Nanobody design against a DUF3828 domain-containing protein

The target is a DUF3828 domain-containing protein. Its site is made mostly of loops rich in proline and acidic residues, with a neighbouring helical surface that offers hydrophobic side chains.

Target sequence: MRLNAIFLAMCFTVGGLSNALAAQTATELAKAFCQTRVEDNAAGTRNLLTPSLRDAVAEAENRNDAIAKANPDDKPPFGDGIPYQTYPDLAPVCEPGTVTDTDGRTLVEVSYKFPQTPEAGWTDRIAVLSTPEGWLIDDVLYEAPADQTEALTLRMVLESAFDD

Starting nanobody (VHH) sequence: DVQLVESGGGLVHPGGSLRLSCAASGRSFITYNFGWFRQAPGKDREFVAAIAGIGGRTYYADSVQGRFTISRDNDKNSVYLQMNSLKPEDTAVYYCAARYGLFGLVEAEEYDYWGRGTQVTVSS

The two are predicted to dock like this:
């Protein structure tokens, strides 16, 4: 099922998706995001980001690589990759959930589930934007601990992981 | 690079409370997991509690569940262990440790950074 099926709404991940398959809704974007997470496909996840977030990720990857080269006996801040999700565990199920418009931001829940161990699951939110090229991810809002009032975000982590 | 410094240890009567602190310096610890381990004389180092990085989920050894609470304060780059209802068997040197990634949180050999330890003594 190759390029001839693109106009028949067929989606696939070989070499990345073209802009002709760009997400038409926030939920469609979240479904695509979920697919990249269950497949452990970081390159696929990167293709779903706004240019601004994609640039922030690239900068963090470059800084992480420099630290790894300079300190081969230490784990760098992103030694297990860019944290597109609260926990790095590979969940067999990821599903879109509630779409919320709050304070000029569109948020879509993405729930990670482990059918064999339901207590291990969690829910993140992705902040999404409608652009001329379709819906894109502009941030990830992580699960917040019960005793904290604000969730950390991917942009916060990328910006602060190399401070000090 | 990373330095962890424990404080708050001391002598306390059975049933008492102590709060241990672990101040981290060097890089930001937002993505790091923290663990507390302890070692009594003549025994192996054992897991006490852990708090997972970004999400902040907590894990406890059975022997301390319900009595100890781990927490973190990202603004102060610090991790805490609130220890209530202390017993003589809680007497040990307590160590703060840090690592990246969820798996292996209960296994001391998986941690990359360690503090020097702080003594907790529970005695009449």
């Amino acid at each position: 099922m190759r390029l001839n099926a693109i106009f028949l709404a067929m989606c696939f991940t070989v070499g990345g998706l073209s802009n002709a398959l760009a997400a038409q809704t926030a939920t469609e974007l979240a479904k695509a995001f979920c697919q990249t997470r269950v497949e452990d496909n970081a390159a696929g996840t990167r293709n779903l980001l706004t240019p601004s977030l994609r640039d922030a990720v690239a900068e963090a990857e470059n800084r992480n690589d420099a630290i790894a080269k300079a300190n081969p006996d230490d784990k760098p801040p992103f030694g297990d990759g860019i944290p597109y999700q609260t926990y790095p565990d590979l969940a067999p199920v990821c599903e879109p959930g509630t779409v919320t418009d709050t304070d000029g931001r569109t948020l879509v829940e993405v729930s990670y589930k482990f059918p064999q161990t339901p207590e291990a699951g969690w829910t993140d939110r992705i902040a999404v934007l409608s652009t001329p090229e379709g819906w894109l991810i502009d941030d990830v809002l992580y699960e917040a601990p019960a005793d904290q009032t604000e969730a950390l975000t991917l942009r916060m982590v990328l910006e602060s992981a190399f401070d000090d | 690079d990373v330095q962890l410094v424990e404080s708050g240890g001391g002598l306390v009567h059975p049933g008492g409370s102590l709060r241990l602190s672990c101040a981290a310096s060097g890089r930001s610890f937002i993505t790091y997991n923290f663990g507390w381990f302890r070692q009594a004389p003549g025994k192996d180092r054992e897991f006490v509690a852990a708090i997972a990085g970004i999400g902040g989920r907590t894990y406890y050894a059975d022997s301390v569940q319900g009595r100890f609470t781990i927490s973190r304060d990202n603004d102060k780059n610090s991790v805490y262990l609130q220890m209530n209802s202390l017993k003589p068997e809680d007497t040990a040197v307590y160590y703060c440790a840090a690592r990246y990634g969820l798996f292996g949180l209960v296994e001391a050999e998986e941690y990359d950074y360690w503090g020097r330890g702080t003594q907790v003594t529970v005695s009449s």

All structures and binding outcomes here are computed, not measured. Numbering is sequential along each chain rather than by an antibody scheme, and residues belong to the binder unless marked as the target's.

At the start, S28 and I30 in CDR1 rest on target A161 and L152, respectively. In CDR2, I54 sits against target P83, T86 and Y142, while R57 lies on target Y87 and pairs with target E143. In CDR3, L102 covers target Y87 and P88, and D112 pairs with target K75. Each variant is made from the best design so far, called the parent.

1. What happens when CDR3 takes both Y100R and L102R? The variant is predicted to bind better and becomes the parent. Y100 only brushes the target loop around K75, whereas R100 hydrogen-bonds to the backbone of target K75 and lies along target P76 and P77. R102 keeps the leucine's contact with target P88 but not with target Y87. Arginine plausibly suits these loops because its long stem can rest on proline while its tip reaches backbone oxygens, though neither change can be credited alone.

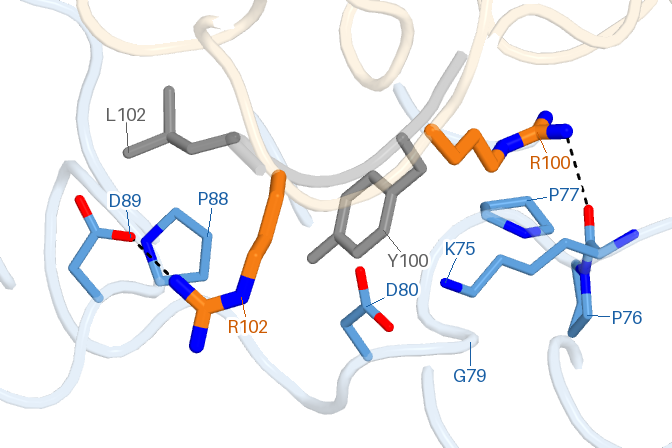
Y100R and L102R near target K75, P76, P77 and P88, with old side chains gray, new ones orange and target residues blue. The close-ups each come from a single predicted structure, whose polar contacts are dashed; only those that persist from model to model count as bonds in the text.

2. How does F103Y, which adds a hydroxyl in CDR3, fare? Predicted binding improves, and the change is kept. F103 has no lasting contact, but Y103 settles against target D80 and P88, perhaps because a polar-tipped ring suits a proline beside an acid. Elsewhere, S28 and R100 gain hydrogen bonds to the backbone of target S160 and A161, respectively, and R57 switches its salt bridge from target E143 to target D89.

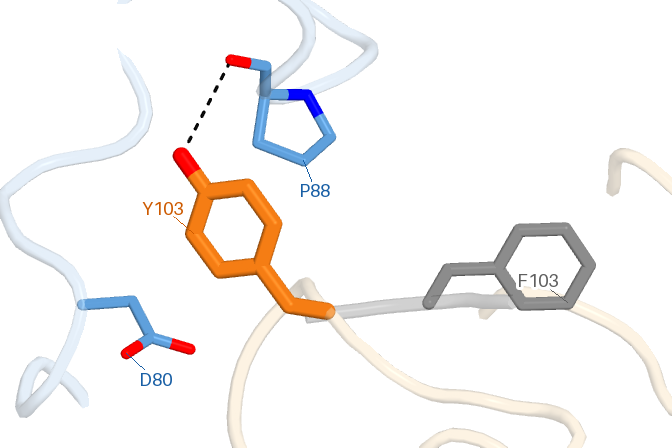
F103Y beside target D80 and P88, with the old binder laid onto the new pose.

3. What does T31I do in CDR1? This variant is predicted to bind worse, so the parent stays. T31 fits against target A161, while I31 only grazes target V157, and R100 loses its bond to target A161. The larger side chain may fit poorly so close to the helix.

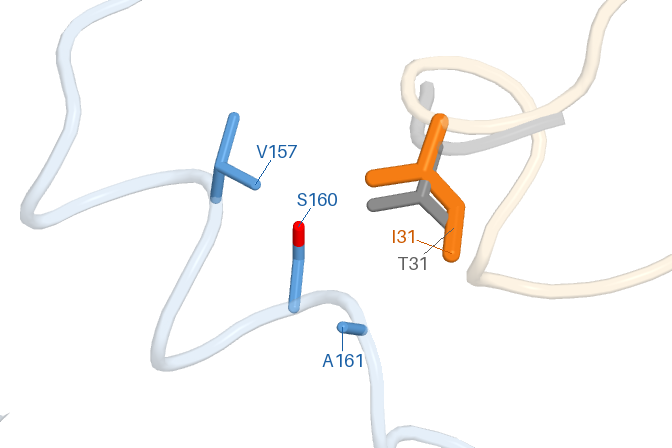
T31I beside target V157, S160 and A161.

4. Does Y32L, also in CDR1, make a difference? Predicted binding is about the same, and the change is not kept. Neither tyrosine nor leucine holds a contact with the target, which probably explains why the ring can go despite some shifts around R27 and R57.

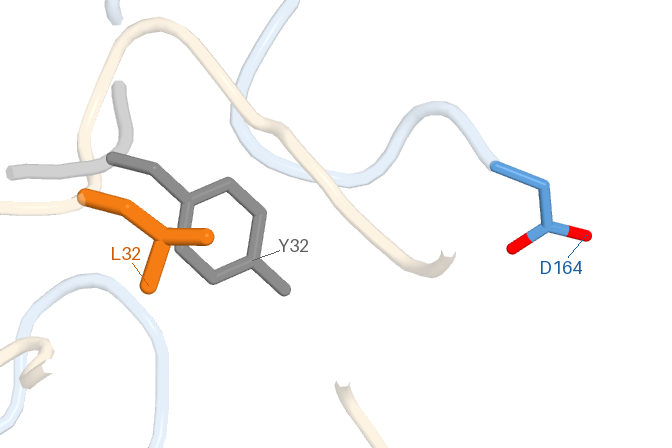
Y32L shown with target D164.

5. What follows from combining S28F in CDR1 with Y103M in CDR3? The pair is predicted to bind far worse and is dropped. F28 gives up the serine's hydrogen bond to the backbone of target S160 and meets target I67 and P77 instead, while I30 and T31 lose contacts with the helix. M103 leaves target D80 and P88 and only skims target D89. A displaced CDR1, the missing ring or both could be responsible.

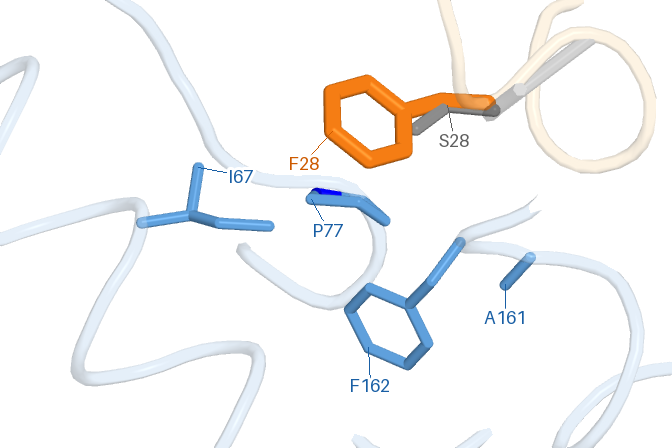
S28F with target I67, P77, A161 and F162, the old binder laid onto the new pose.

6. How does R57I in CDR2 compare with the parent? It is predicted to bind far worse, so R57 stays. The arginine lies on target Y87 and bonds to it through the backbone, pairs with target D89 and hydrogen-bonds to the backbone of target A120. With isoleucine, the binder cannot be placed reliably. A short, branched hydrocarbon presumably lacks the reach and polarity needed here.

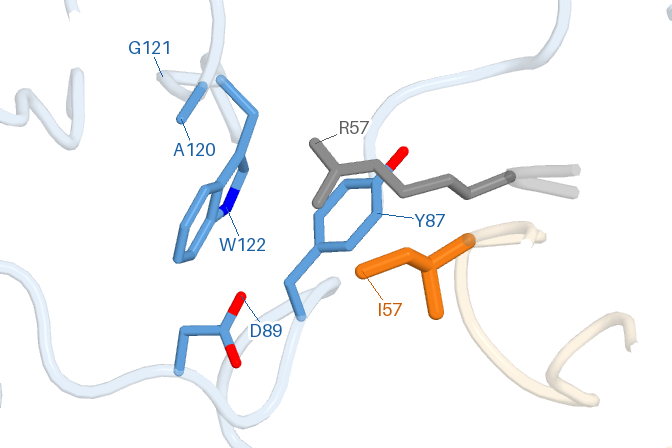
R57I among target Y87, D89 and A120.

7. What about a small polar residue there, R57T? Predicted binding is again far worse, and the parent stands. No dependable pose emerges, so there are no new contacts to inspect. Threonine can hydrogen-bond, but it is uncharged and probably too short to span target Y87, D89 and A120.

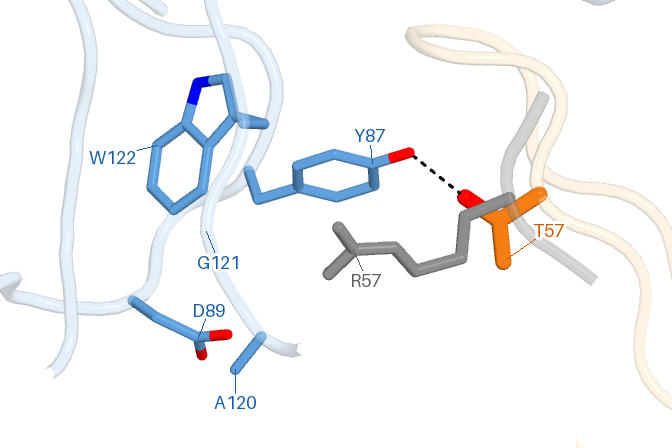
R57T among target Y87, D89 and A120.

8. What is the effect of R57E together with G101E in CDR3? The variant is predicted to bind far worse and is set aside. Its position on the target is uncertain. In the parent, R57 pairs with target D89 and G101 lightly touches target K75 and D80, so each glutamate could face a like charge. Since other replacements of R57 are very costly alone, the share of G101E is unknown.

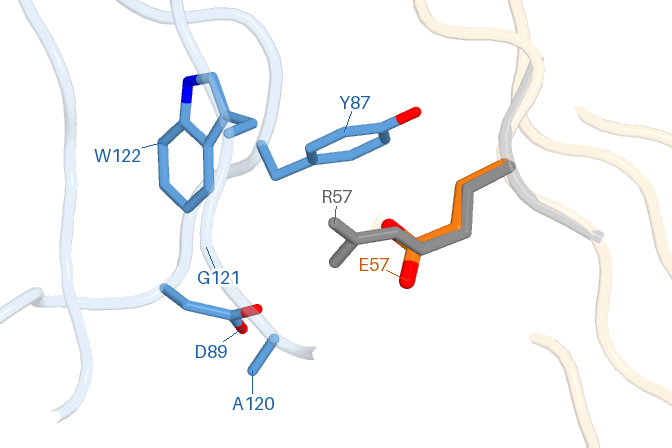
R57E near target Y87, D89 and A120, with the variant laid onto the earlier design's pose.

9. What does one added methyl group, G55A, do in CDR2? It makes predicted binding far worse, and glycine is retained. G55 forms a backbone hydrogen bond with target Y87, whereas the alanine variant finds no convincing pose. There may be no room for a side chain, or the loop may need a backbone shape that only glycine adopts easily.

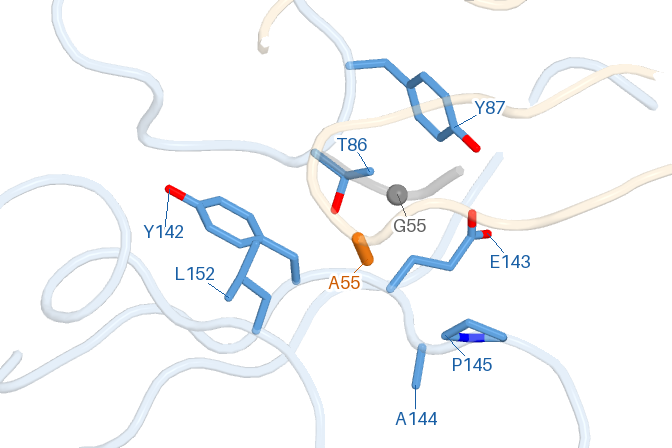
G55A amid target T86, Y87, Y142 and P145.

10. How does the neighbouring glycine respond to G56Y? The variant is predicted to bind about as well as the parent, which stays. G56 only grazes target Y87 and P145, while Y56 makes a backbone hydrogen bond to the first and rests on the second. S28 and R100, however, lose their bonds to target S160 and A161, so gains and losses may cancel.

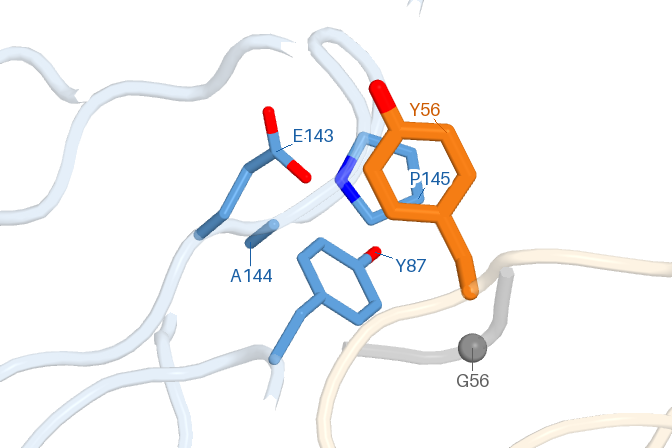
G56Y beside target Y87 and P145.

11. What comes of a larger ring in CDR1, Y32W? Predicted binding is essentially unchanged, and Y32 remains. Like tyrosine and leucine, tryptophan makes no stable contact here. The salt bridge from R57 to target D89 disappears, as it does with Y32L, suggesting that this bridge alone does not explain the arginine's value.

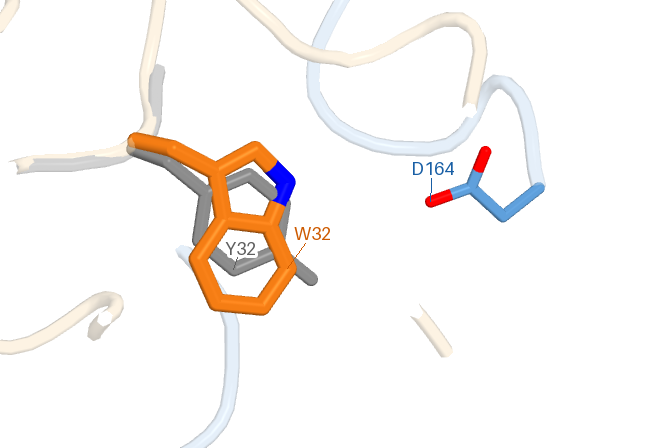
Y32W shown with target D164.

12. Where does Y103L in CDR3 leave the design? It is predicted to bind worse and is not carried forward. L103 touches target D89 in place of target D80 and P88, and R27 and I30 lose contacts too. Because phenylalanine also trails tyrosine, the ring and hydroxyl together seem to suit this patch better than a purely hydrophobic side chain.

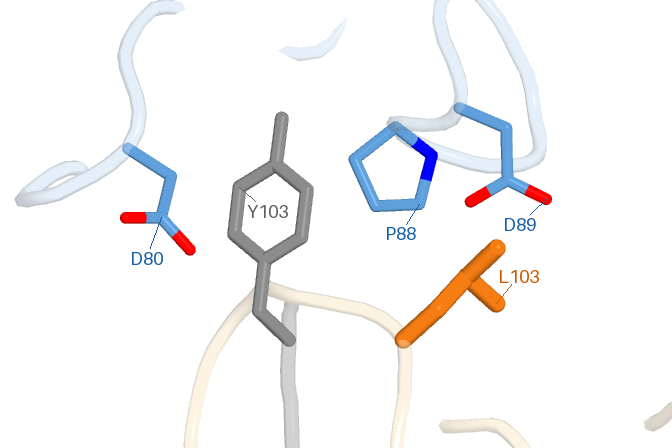
Y103L beside target D80, P88 and D89.

13. What happens with G53F in CDR2? The variant is predicted to bind better and becomes the parent. G53 scarcely reaches target L152, but F53 lies against target V157, plausibly covering hydrophobic surface on the helix. S28 gains contact with target A161 and a hydrogen bond to target D163. The improvement comes even though R57 loses its hydrogen bonds to target Y87 and A120.

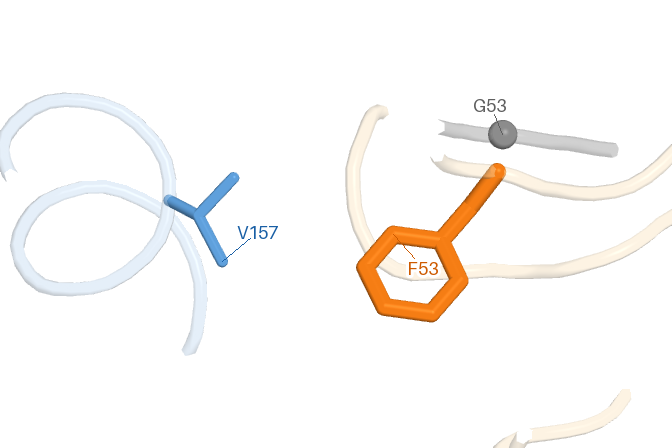
G53F beside target V157.

14. How do G55L in CDR2 and R102F in CDR3 fare together? Predicted binding is far worse, and neither is kept. In this parent, R102 rests on target D80 and P88, bonds through the backbone to the former, and hydrogen-bonds to the backbone of target Q85 and T86. Phenylalanine has no side-chain donors, and the variant has no reliable pose. Still, losing G55, which bonds to target Y87, might be enough to explain the result.

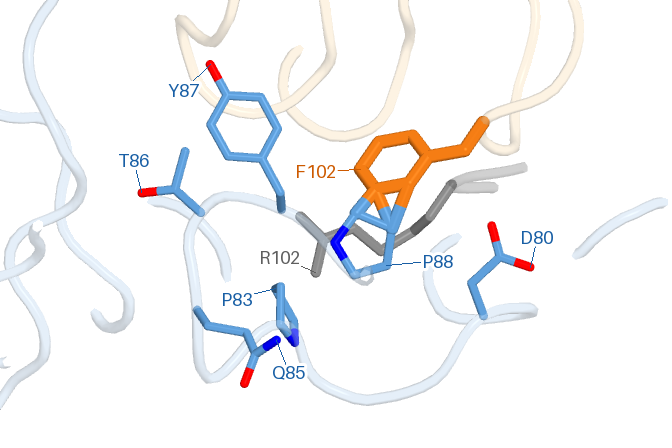
R102F among target D80, Q85, T86 and P88.

15. What does G55W do on its own? This variant is predicted to bind far worse, leaving the parent in place. The pose that holds G55 against target Y87 gives way to an uncertain one. With both alanine and tryptophan so costly, the position appears to need glycine itself.

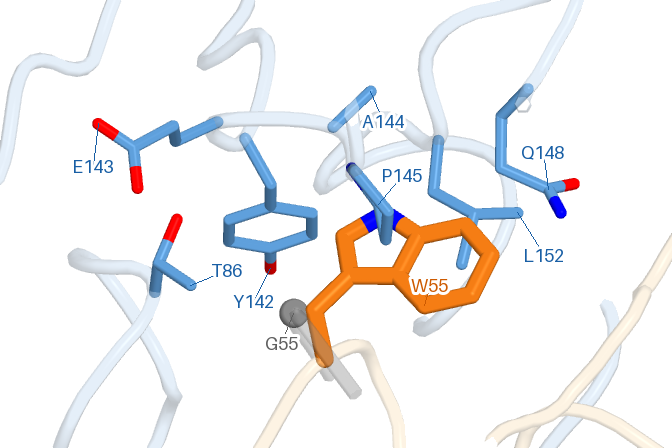
G55W amid target T86, Y142, P145 and L152.

16. Does F34M in CDR1 affect the outcome? The variant is predicted to bind better, and it becomes the parent. Neither side chain keeps a contact with the target. Elsewhere, R27 gains a salt bridge to target D164 and S28 loses its contact with target A161. The contacts do not clearly explain the gain, which may come from altered support beneath the loops.

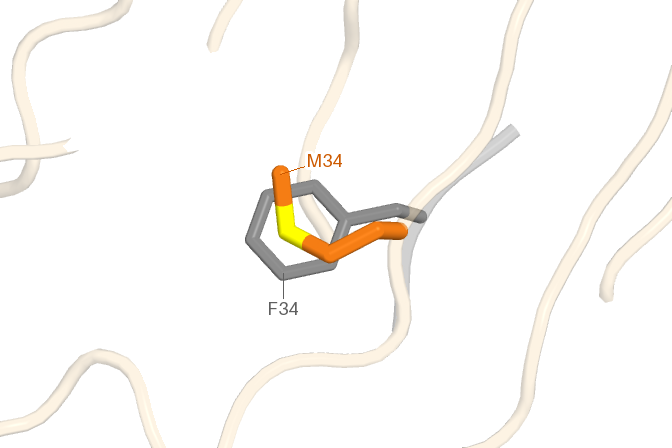
F34M, with no target residue close enough to be drawn.

17. What results from S28R in CDR1 combined with R57T? Predicted binding is far worse, so both are discarded. R28 loses the serine's hydrogen bond to target D163 and finds no lasting partner. T57 hydrogen-bonds to target Y87, but the arginine's packing there and its bridge to target D89 are gone, as is the bond from G55. R57T is very costly alone in an earlier parent, so it may account for much of this loss.

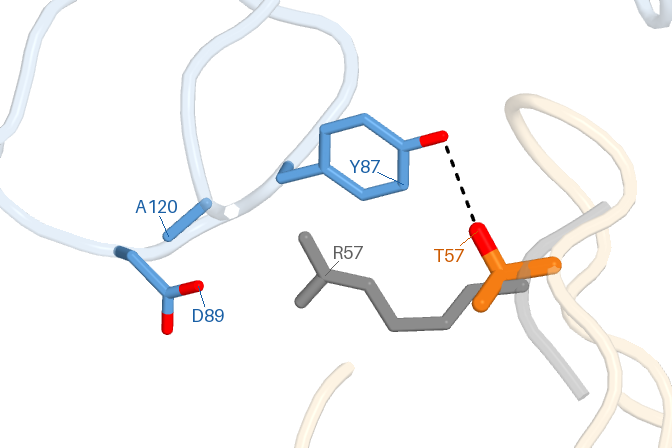
R57T near target Y87, D89 and A120.

18. And what of S28H with R57K, which preserves the positive charge? The pair is predicted to bind far worse, and the parent stands. H28 trades the bond to target D163 for packing and hydrogen bonds at target A161 and F162. K57 still lies on target Y87 but does not pair with target D89, and T31 and R100 each lose a contact with the helix. Lysine may be a poor substitute for arginine's broad, flat tip, or histidine may disturb CDR1, but the two effects cannot be separated.

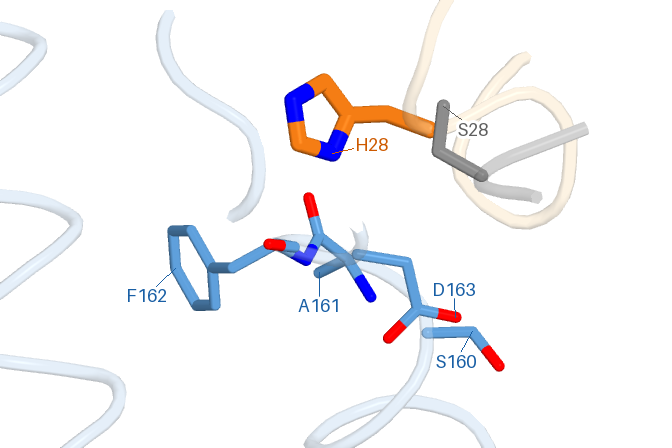
S28H beside target S160, A161, F162 and D163.

The best design overall is variant 16, which carries F34M, G53F, Y100R, L102R and F103Y. It is predicted to bind far better than the start, and its interface is modelled with confidence.

Final sequence: DVQLVESGGGLVHPGGSLRLSCAASGRSFITYNMGWFRQAPGKDREFVAAIAFIGGRTYYADSVQGRFTISRDNDKNSVYLQMNSLKPEDTAVYYCAARRGRYGLVEAEEYDYWGRGTQVTVSS

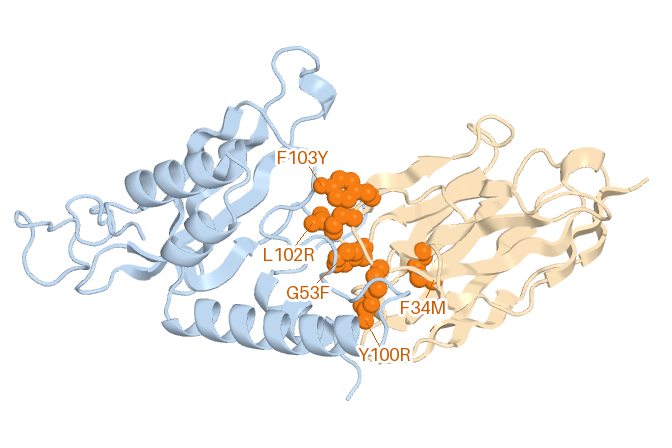
The whole final complex, with the target pale blue, the binder pale orange and side chains that differ from the start as orange spheres.

The predictions favor a binder that holds the target loop around Y87 with both CDR2 and CDR3. In CDR2, that means glycine at 55, arginine at 57, and the hydrophobic I54, never varied here, against target P83, T86 and Y142. In CDR3, they favor arginines at 100 and 102, introduced as a pair, to lie on prolines and bond to exposed backbone, and tyrosine at 103 over target D80 and P88. Along the target helix and the tail beyond it, they favor phenylalanine at 53, threonine at 31 and probably serine at 28. Methionine at 34 seems to help indirectly, while positions 32 and 56 accept the changes tried without gain. The predictions argue against any side chain at 55, short or acidic replacements for R57 and possibly even lysine, added bulk at 31, and purely hydrophobic residues at 103.